# A nanobody against a helical face of a TolC family protein

The surface this nanobody covers is a stretch of helices on a TolC family protein from Providencia rettgeri. Leucines and alanines offer nonpolar patches, interspersed with glutamines and charged side chains. Every structure and outcome here is a prediction, and none has been checked by experiment.

Target sequence: MKLPLPVSCNGAGAKSAELVLISAVADAYHAQLLAQEQLLLAQQTLADWEHSLLLARQLRAAEQSSGLDVAQAEGQVASAEADLQARLRVLALSNNALQLLIGKHYLKVYQNIQC

Starting nanobody: QVQLQESGGGLVQAGGSLRLSCAASERTFSIRTYGWFRQGPGKEREFAAAIRWSDGSTYYADSVKGRFTISRDNDKNTVYLQMNSLKPDDTAVYYCAATNVDVDDEDLLRQVSKYWGQGTQVTVSS

A model of the two together, with the target as the first chain:
Amino acid sequence: MKLPLPVSCNGAGAKSAELVLISAVADAYHAQLLAQEQLLLAQQTLADWEHSLLLARQLRAAEQSSGLDVAQAEGQVASAEADLQARLRVLALSNNALQLLIGKHYLKVYQNIQC
Amino acid sequence: QVQLQESGGGLVQAGGSLRLSCAASERTFSIRTYGWFRQGPGKEREFAAAIRWSDGSTYYADSVKGRFTISRDNDKNTVYLQMNSLKPDDTAVYYCAATNVDVDDEDLLRQVSKYWGQGTQVTVSS
């Protein structure tokens, strides 16, 4: 008994599946770009708070500010560092997701050609 | 605003050594990672070495491991790349890069490096 393989070569179904995959790749690419932009902003935010902390410590050493100002700046640096690490992880995951989708797109195009 | 200036490039025979330097001209924030990247003729820019400033830990590309050593001088705010046993394949423009992100993944370092030098040419003749 010989089984045909008509479902794997449905032209309309293959075109629709290809369009869905292409859309997913485009969405993943834009998510990766957004993650890059958010990381760069987080890098600048951390740098700004580190500068503020330096200034607060200099003013405290000159007795021209309070220990509260230093503690507030330290808290902002810690918060910015935590956010930066979260942005770094999102970027890494977005890079991995895009690589997986590109690999699936290549394989799907190859499989469609084989039909 | 940080500007990075590389120096120490030049022409050297295979098997020779060079030491590259990267000096930061201004710092308005803490740099957490320095890296060296290189771009050979007709090739994409590739990672060579990195050093994390907080603990001094280092990371190398497989192609240079054992031959290159990245190091720092905290007093001079300068990073060095000692290149030994040079091969013609090491011929490239070497770029210094810096970021306020504490990473040692080469792809992430490339993405997060905010400041880059203009590069210094290293040519290794046969």
């Amino acid at each position: 008994m010989k089984l045909p393989l008509p479902v794997s070569c449905n032209g309309a179904g293959a075109k629709s599946a290809e369009l869905v995959l292409i859309s997913a790749v485009a969405d993943a690419y834009h998510a990766q770009l957004l993650a890059q932009e958010q990381l760069l902003l987080a890098q600048q935010t951390l740098a700004d708070w580190e500068h503020s902390l330096l200034l607060a410590r200099q003013l405290r050493a000159a007795e021209q500010s309070s220990g509260l100002d230093v503690a507030q700046a330290e808290g902002q640096v810690a918060s910015a560092e935590a956010d930066l690490q979260a942005r770094l992880r999102v970027l890494a995951l977005s890079n991995n997701a895009l690589q997986l989708l590109i690999g699936k797109h290549y394989l799907k195009v190859y499989q469609n050609i084989q039909c | 605003q940080v500007q990075l200036q590389e120096s120490g490039g030049g022409l050297v025979q295979a098997g020779g050594s060079l030491r590259l330097s990267c000096a930061a001209s201004e710092r308005t924030f803490s740099i957490r990672t320095y890296g060296w990247f290189r771009q050979g003729p007709g090739k994409e820019r590739e990672f060579a070495a990195a050093i994390r400033w907080s603990d001094g830990s280092t990371y190398y590309a497989d192609s240079v491991k054992g031959r290159f050593t990245i190091s720092r001088d905290n007093d001079k705010n300068t990073v060095y790349l000692q290149m030994n046993s040079l091969k013609p394949d090491d011929t490239a423009v070497y770029y210094c890069a810096a970021t306020n992100v504490d990473v040692d993944d080469e792809d992430l370092l490339r993405q997060v490096s905010k400041y880059w030098g203009q590069g210094t040419q290293v040519t290794v003749s046969s």

Residues are numbered sequentially along each chain, without an antibody numbering scheme. Initially, the nanobody's CDR1 loop lies by the target's Ala47, Glu50 and Glu81. CDR3 covers the target's Leu39, Leu84 and Leu88, while the nanobody's Thr99, Asn100 and Val112 hydrogen-bond to the target's Gln43. Each round makes replacements in the parent, the best design so far.

## Round 1: V101F

V101F scores below the parent. The nanobody's Val101 rests against the target's Gln43, Leu84 and Leu88, and the phenylalanine variant has no reliable pose. Both side chains are hydrophobic, so the ring's bulk may be the difficulty.

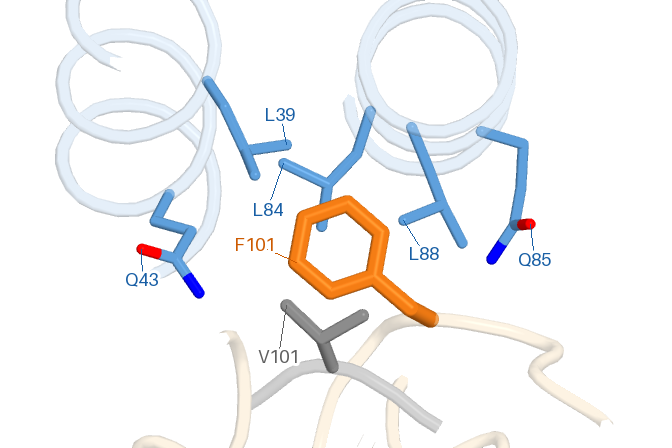
V101F near the target's Gln43, Leu84 and Leu88, with the old side chain gray, the new one orange and target residues blue. Throughout, dashed lines are the polar contacts of just the one model drawn; some don't hold up in repeat predictions, and the text doesn't count them.

## Round 2: R32Y/T99S/L108Y

The predicted effect of R32Y/T99S/L108Y is negative. Tyrosine cannot keep Arg32's salt bridges to the target's Glu50 and Glu81. Serine retains a hydroxyl where Thr99 bonds to the target's Gln43, and a ring replaces Leu108 against the target's Leu88 and Ala92. With no dependable pose, the cause stays open.

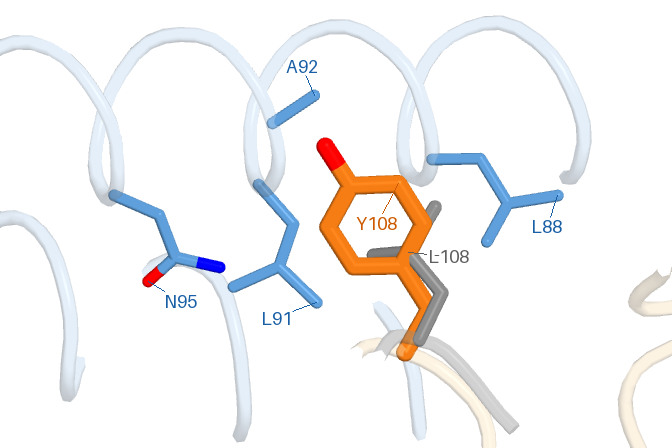
L108Y beside the target's Leu88, Leu91, Ala92 and Asn95.

## Round 3: V103I/L108F/V112L

V103I/L108F/V112L is inferior by the score. In the parent, Val103 and Leu108 touch the target's Leu88, and Val112 touches its Leu39. Each replacement adds nonpolar bulk, which might crowd the interface, but the model cannot place the variant with confidence.

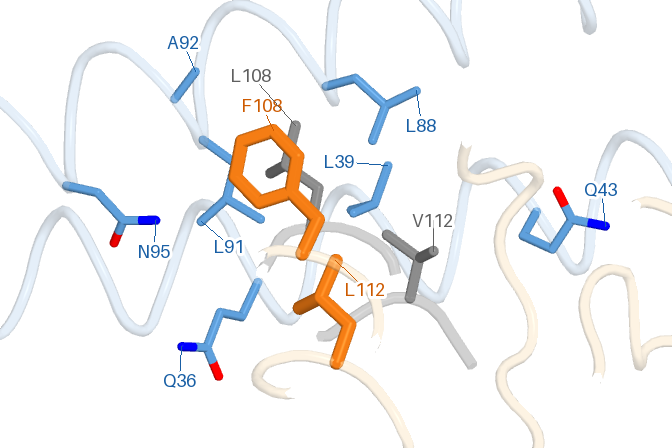
V112L and L108F near the target's Leu39, Gln43, Leu88 and Ala92.

## Round 4: V112L

By the model, V112L alone is less likely to bind. The nanobody's Val112 meets the target's Leu39 with its side chain and Gln43 with a backbone hydrogen bond. No reliable pose emerges, though a longer side chain could plausibly push that backbone out of position.

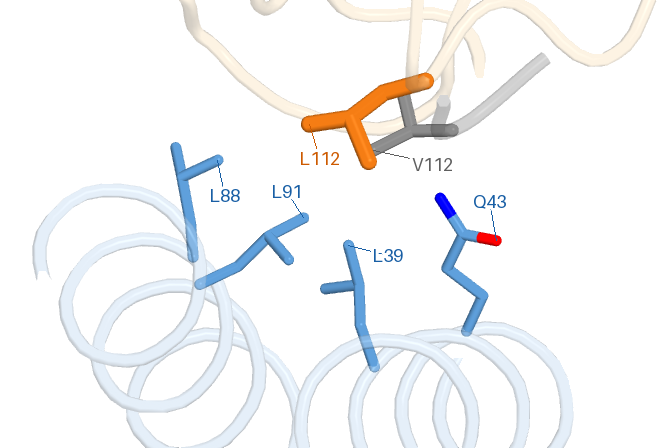
V112L among the target's Leu39, Gln43, Leu88 and Leu91.

## Round 5: F29W/Q111L/K114T

F29W/Q111L/K114T scores about level with the parent, which is retained. Tryptophan enlarges a ring lying on the target's Ala47, while the other replacements remove the side chains that hydrogen-bond to its Asn95 and Gln44. The pose is uncertain, and gains could be masking losses.

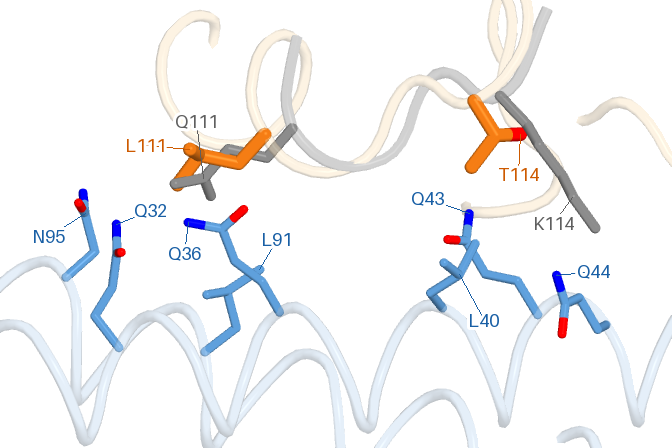
Q111L and K114T near the target's Gln36, Leu40, Gln44 and Asn95.

## Round 6: T28V/N100T/V112T

T28V/N100T/V112T has a negative predicted effect. The nanobody's Thr28 only grazes the target, whereas Asn100 hydrogen-bonds to both backbone and side chain of the target's Gln43. Threonine may not reproduce those bonds, and at 112 it brings a hydroxyl to the target's Leu39. Either could hurt, but no trustworthy pose is available.

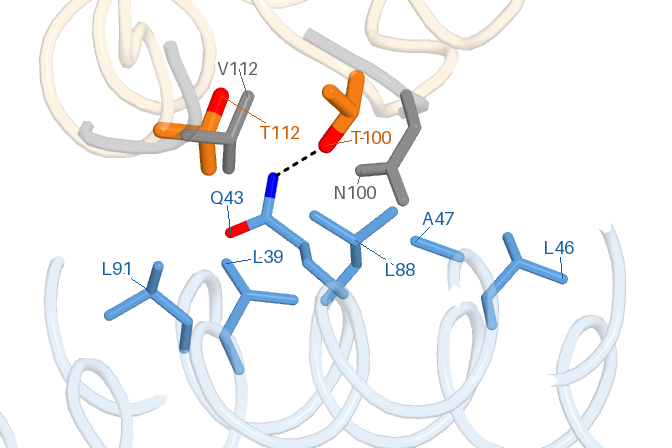
V112T and N100T around the target's Leu39, Gln43 and Leu46.

## Round 7: L108D

L108D scores below the parent and yields no reliable pose. Aspartate puts a charge where leucine lies against the target's Leu88 and Ala92. In this parent, it probably sacrifices nonpolar contact without compensation.

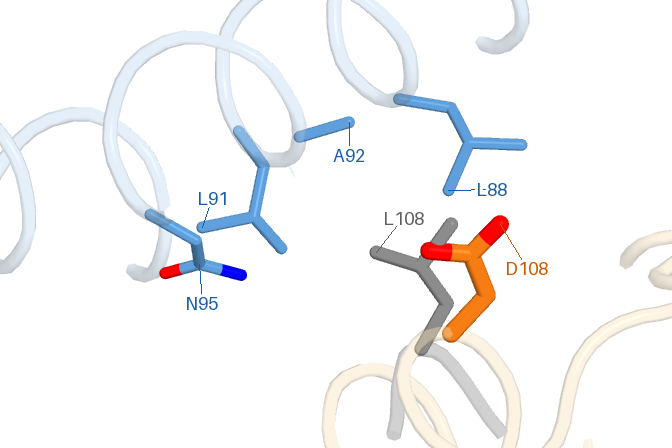
L108D, overlaid on the earlier pose, near the target's Leu88 and Ala92.

## Round 8: K114Q

K114Q is superior by the score and becomes the parent. Lysine's hydrogen bond to the target's Gln44 gives way to glutamine resting against its Gln43. A neutral amide may suit this glutamine-rich spot. However, the nanobody's Val103, Leu108 and Val112 lose packing against the target's Leu88, Ala92 and Leu39, respectively, so the contacts do not readily explain the gain.

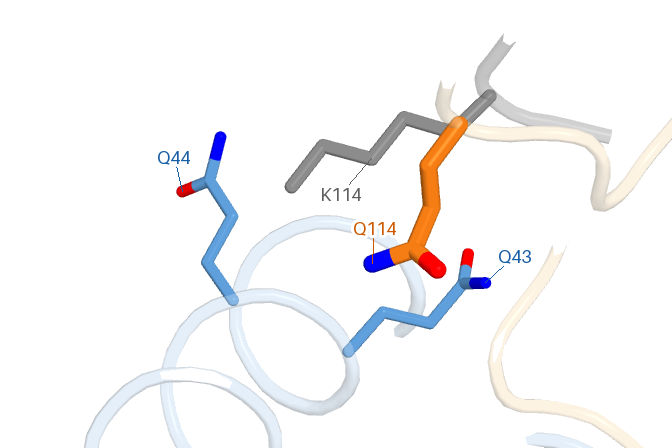
K114Q beside the target's Gln43 and Gln44.

## Round 9: R27L/R32N/V112N

R27L/R32N/V112N scores far below the new parent, with no dependable pose. The nanobody's Arg27 merely brushes the target's Leu54. Likelier causes are the loss of Arg32's charge opposite the target's Glu50 and Glu81, and a polar side chain at 112, where the backbone bonds to the target's Gln43. Neither is tested alone.

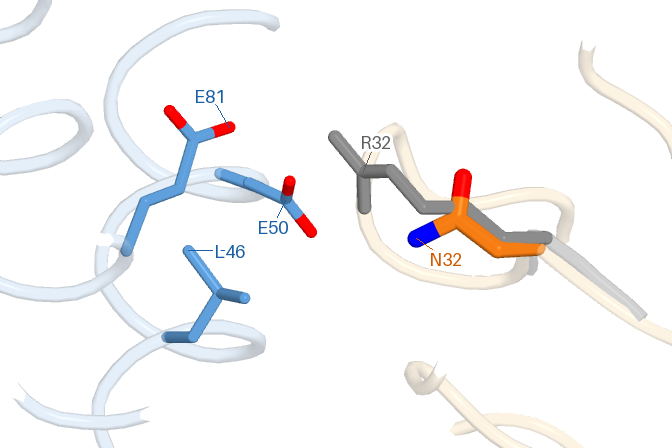
R32N, overlaid on the earlier pose, near the target's Glu50 and Glu81.

## Round 10: S30L/R32K/Q111L

The model finds S30L/R32K/Q111L more likely to bind, and all three replacements carry forward. Leu30 lies against the target's Glu50, as serine did. Lys32 keeps the salt bridge to the target's Glu81 but drops the one to Glu50. Leu111 settles against the target's Gln36 and Leu40, where glutamine had only glancing contacts.

Elsewhere, the nanobody's Val112 regains the target's Leu39, and Asn100 loses its packing on the target's Gln43. Added nonpolar contact may explain the gain, though no single replacement can claim it.

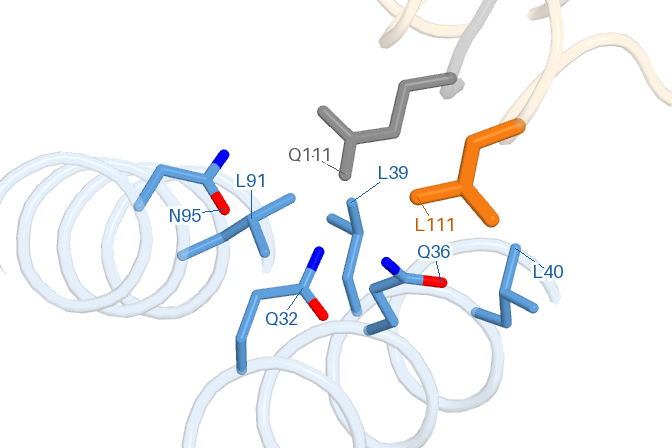
Q111L near the target's Gln36, Leu39 and Leu40.

## Round 11: V101F

In this parent, V101F has a strongly negative predicted effect. Valine still sits against the target's Gln43, Leu84 and Leu88, and phenylalanine again gives no reliable pose. The same direction in two backgrounds suggests limited room.

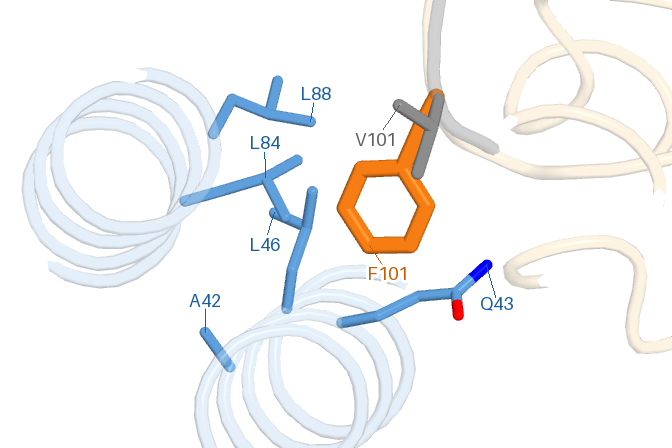
V101F, overlaid on the earlier pose, near the target's Gln43, Leu84 and Leu88.

## Round 12: V101E

V101E is far inferior by the score and cannot be placed confidently. Glutamate brings length and charge to valine's seat beside the target's Leu84 and Leu88, where shedding water would be costly. Together with phenylalanine, this suggests the site needs something both small and nonpolar.

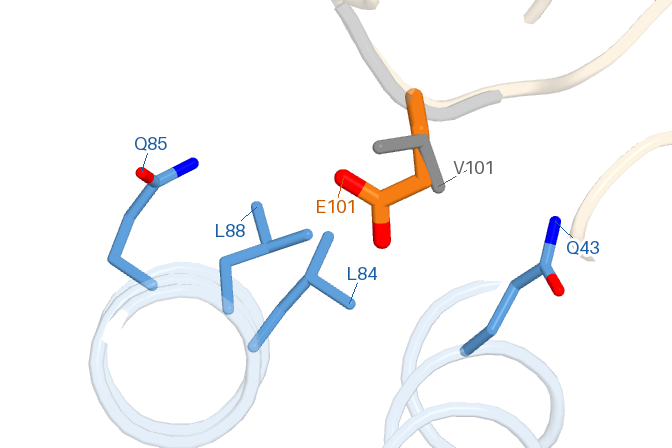
V101E near the target's Gln43, Leu84, Gln85 and Leu88.

## Round 13: L111N

L111N scores below the parent. Leucine packs against the target's Gln36 and Leu40, while the similarly sized but polar asparagine hardly reaches them. This isolated replacement supports a role for nonpolar contact at 111 in this parent.

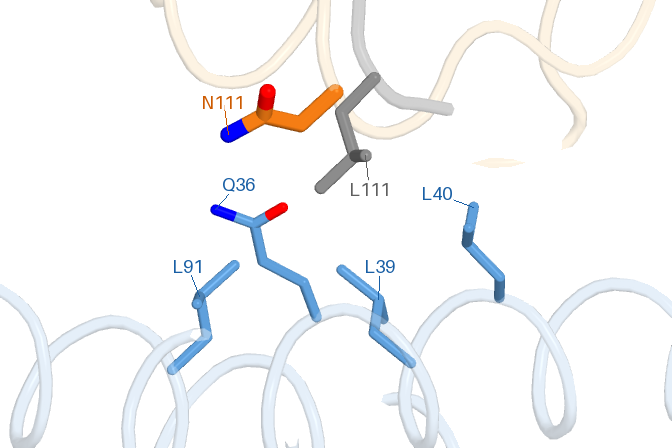
L111N beside the target's Gln36 and Leu40.

## Round 14: F29I/L30Y/L108Y

F29I/L30Y/L108Y leaves the score essentially unchanged, so the parent stays. Ile29 gives up phenylalanine's contacts with the target's Glu50 and Leu54, while Tyr30 keeps the target's Glu50 and adds Leu53. Tyr108 leaves the target's Leu88 for Leu91 and Ala92 and hydrogen-bonds to its Asn95. The nanobody's Gln114 also stops packing against the target's Gln43. These gains and losses may cancel.

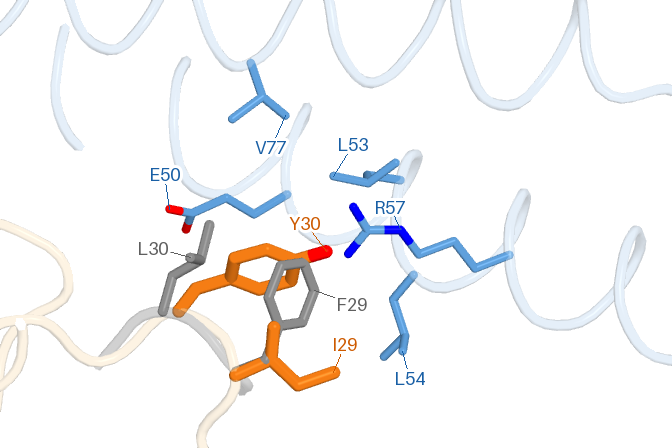
L30Y and F29I near the target's Glu50, Leu53 and Leu54.

## Round 15: L108D

L108D now has a positive predicted effect and is kept. Aspartate maintains leucine's contact with the target's Leu88 and adds a salt bridge to its Arg89. The pose shifts: the nanobody's Phe29, Leu30 and Lys32 gain the target's His51, Ala47 and Glu50, respectively, while Val101 loses the target's Leu88 and Leu111 its Gln36.

This same replacement scored below its parent in round 7. The replacements adopted since may permit a pose in which the charge finds a partner.

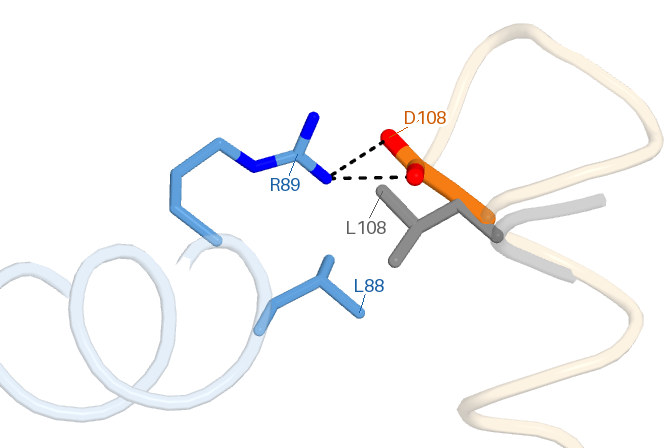
L108D near the target's Leu88 and Arg89, with the old nanobody overlaid on the new pose.

## The resulting design

The best design is S30L/R32K/L108D/Q111L/K114Q, which scores far above the start and has a confidently predicted interface.

Final nanobody: QVQLQESGGGLVQAGGSLRLSCAASERTFLIKTYGWFRQGPGKEREFAAAIRWSDGSTYYADSVKGRFTISRDNDKNTVYLQMNSLKPDDTAVYYCAATNVDVDDEDDLRLVSQYWGQGTQVTVSS

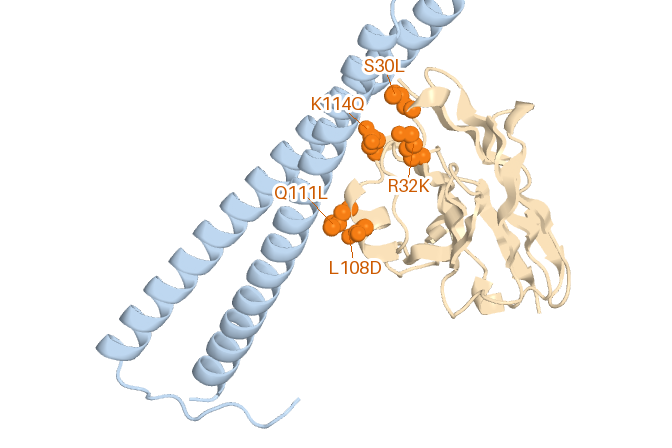
The final complex, with the target pale blue, the nanobody pale orange and changed side chains as orange spheres.

## What this target wants from a binder

The predictions favor a polar network around the target's Gln43, supplied by the nanobody's Thr99, Asn100, Gln114 and the backbone of Val112. Beside it, they favor compact valines at 101 and 112, against the target's Leu84 and its Leu39 and Leu88, respectively. Leucine suits 111, which ends up on the target's Leu88, Leu91 and Ala92.

Charges appear useful when paired: Lys32 with the target's Glu50, and Asp108 with its Arg89, although that aspartate helps only in the later background. The nanobody's Phe29 and Leu30 cover the target from Ala47 to Leu54, but neither is tested alone.

The predictions argue against a ring or acidic group at 101, leucine at 112 and asparagine at 111. On weaker evidence from combined replacements, they also discourage removing the positive charge at 32 or making 112 polar.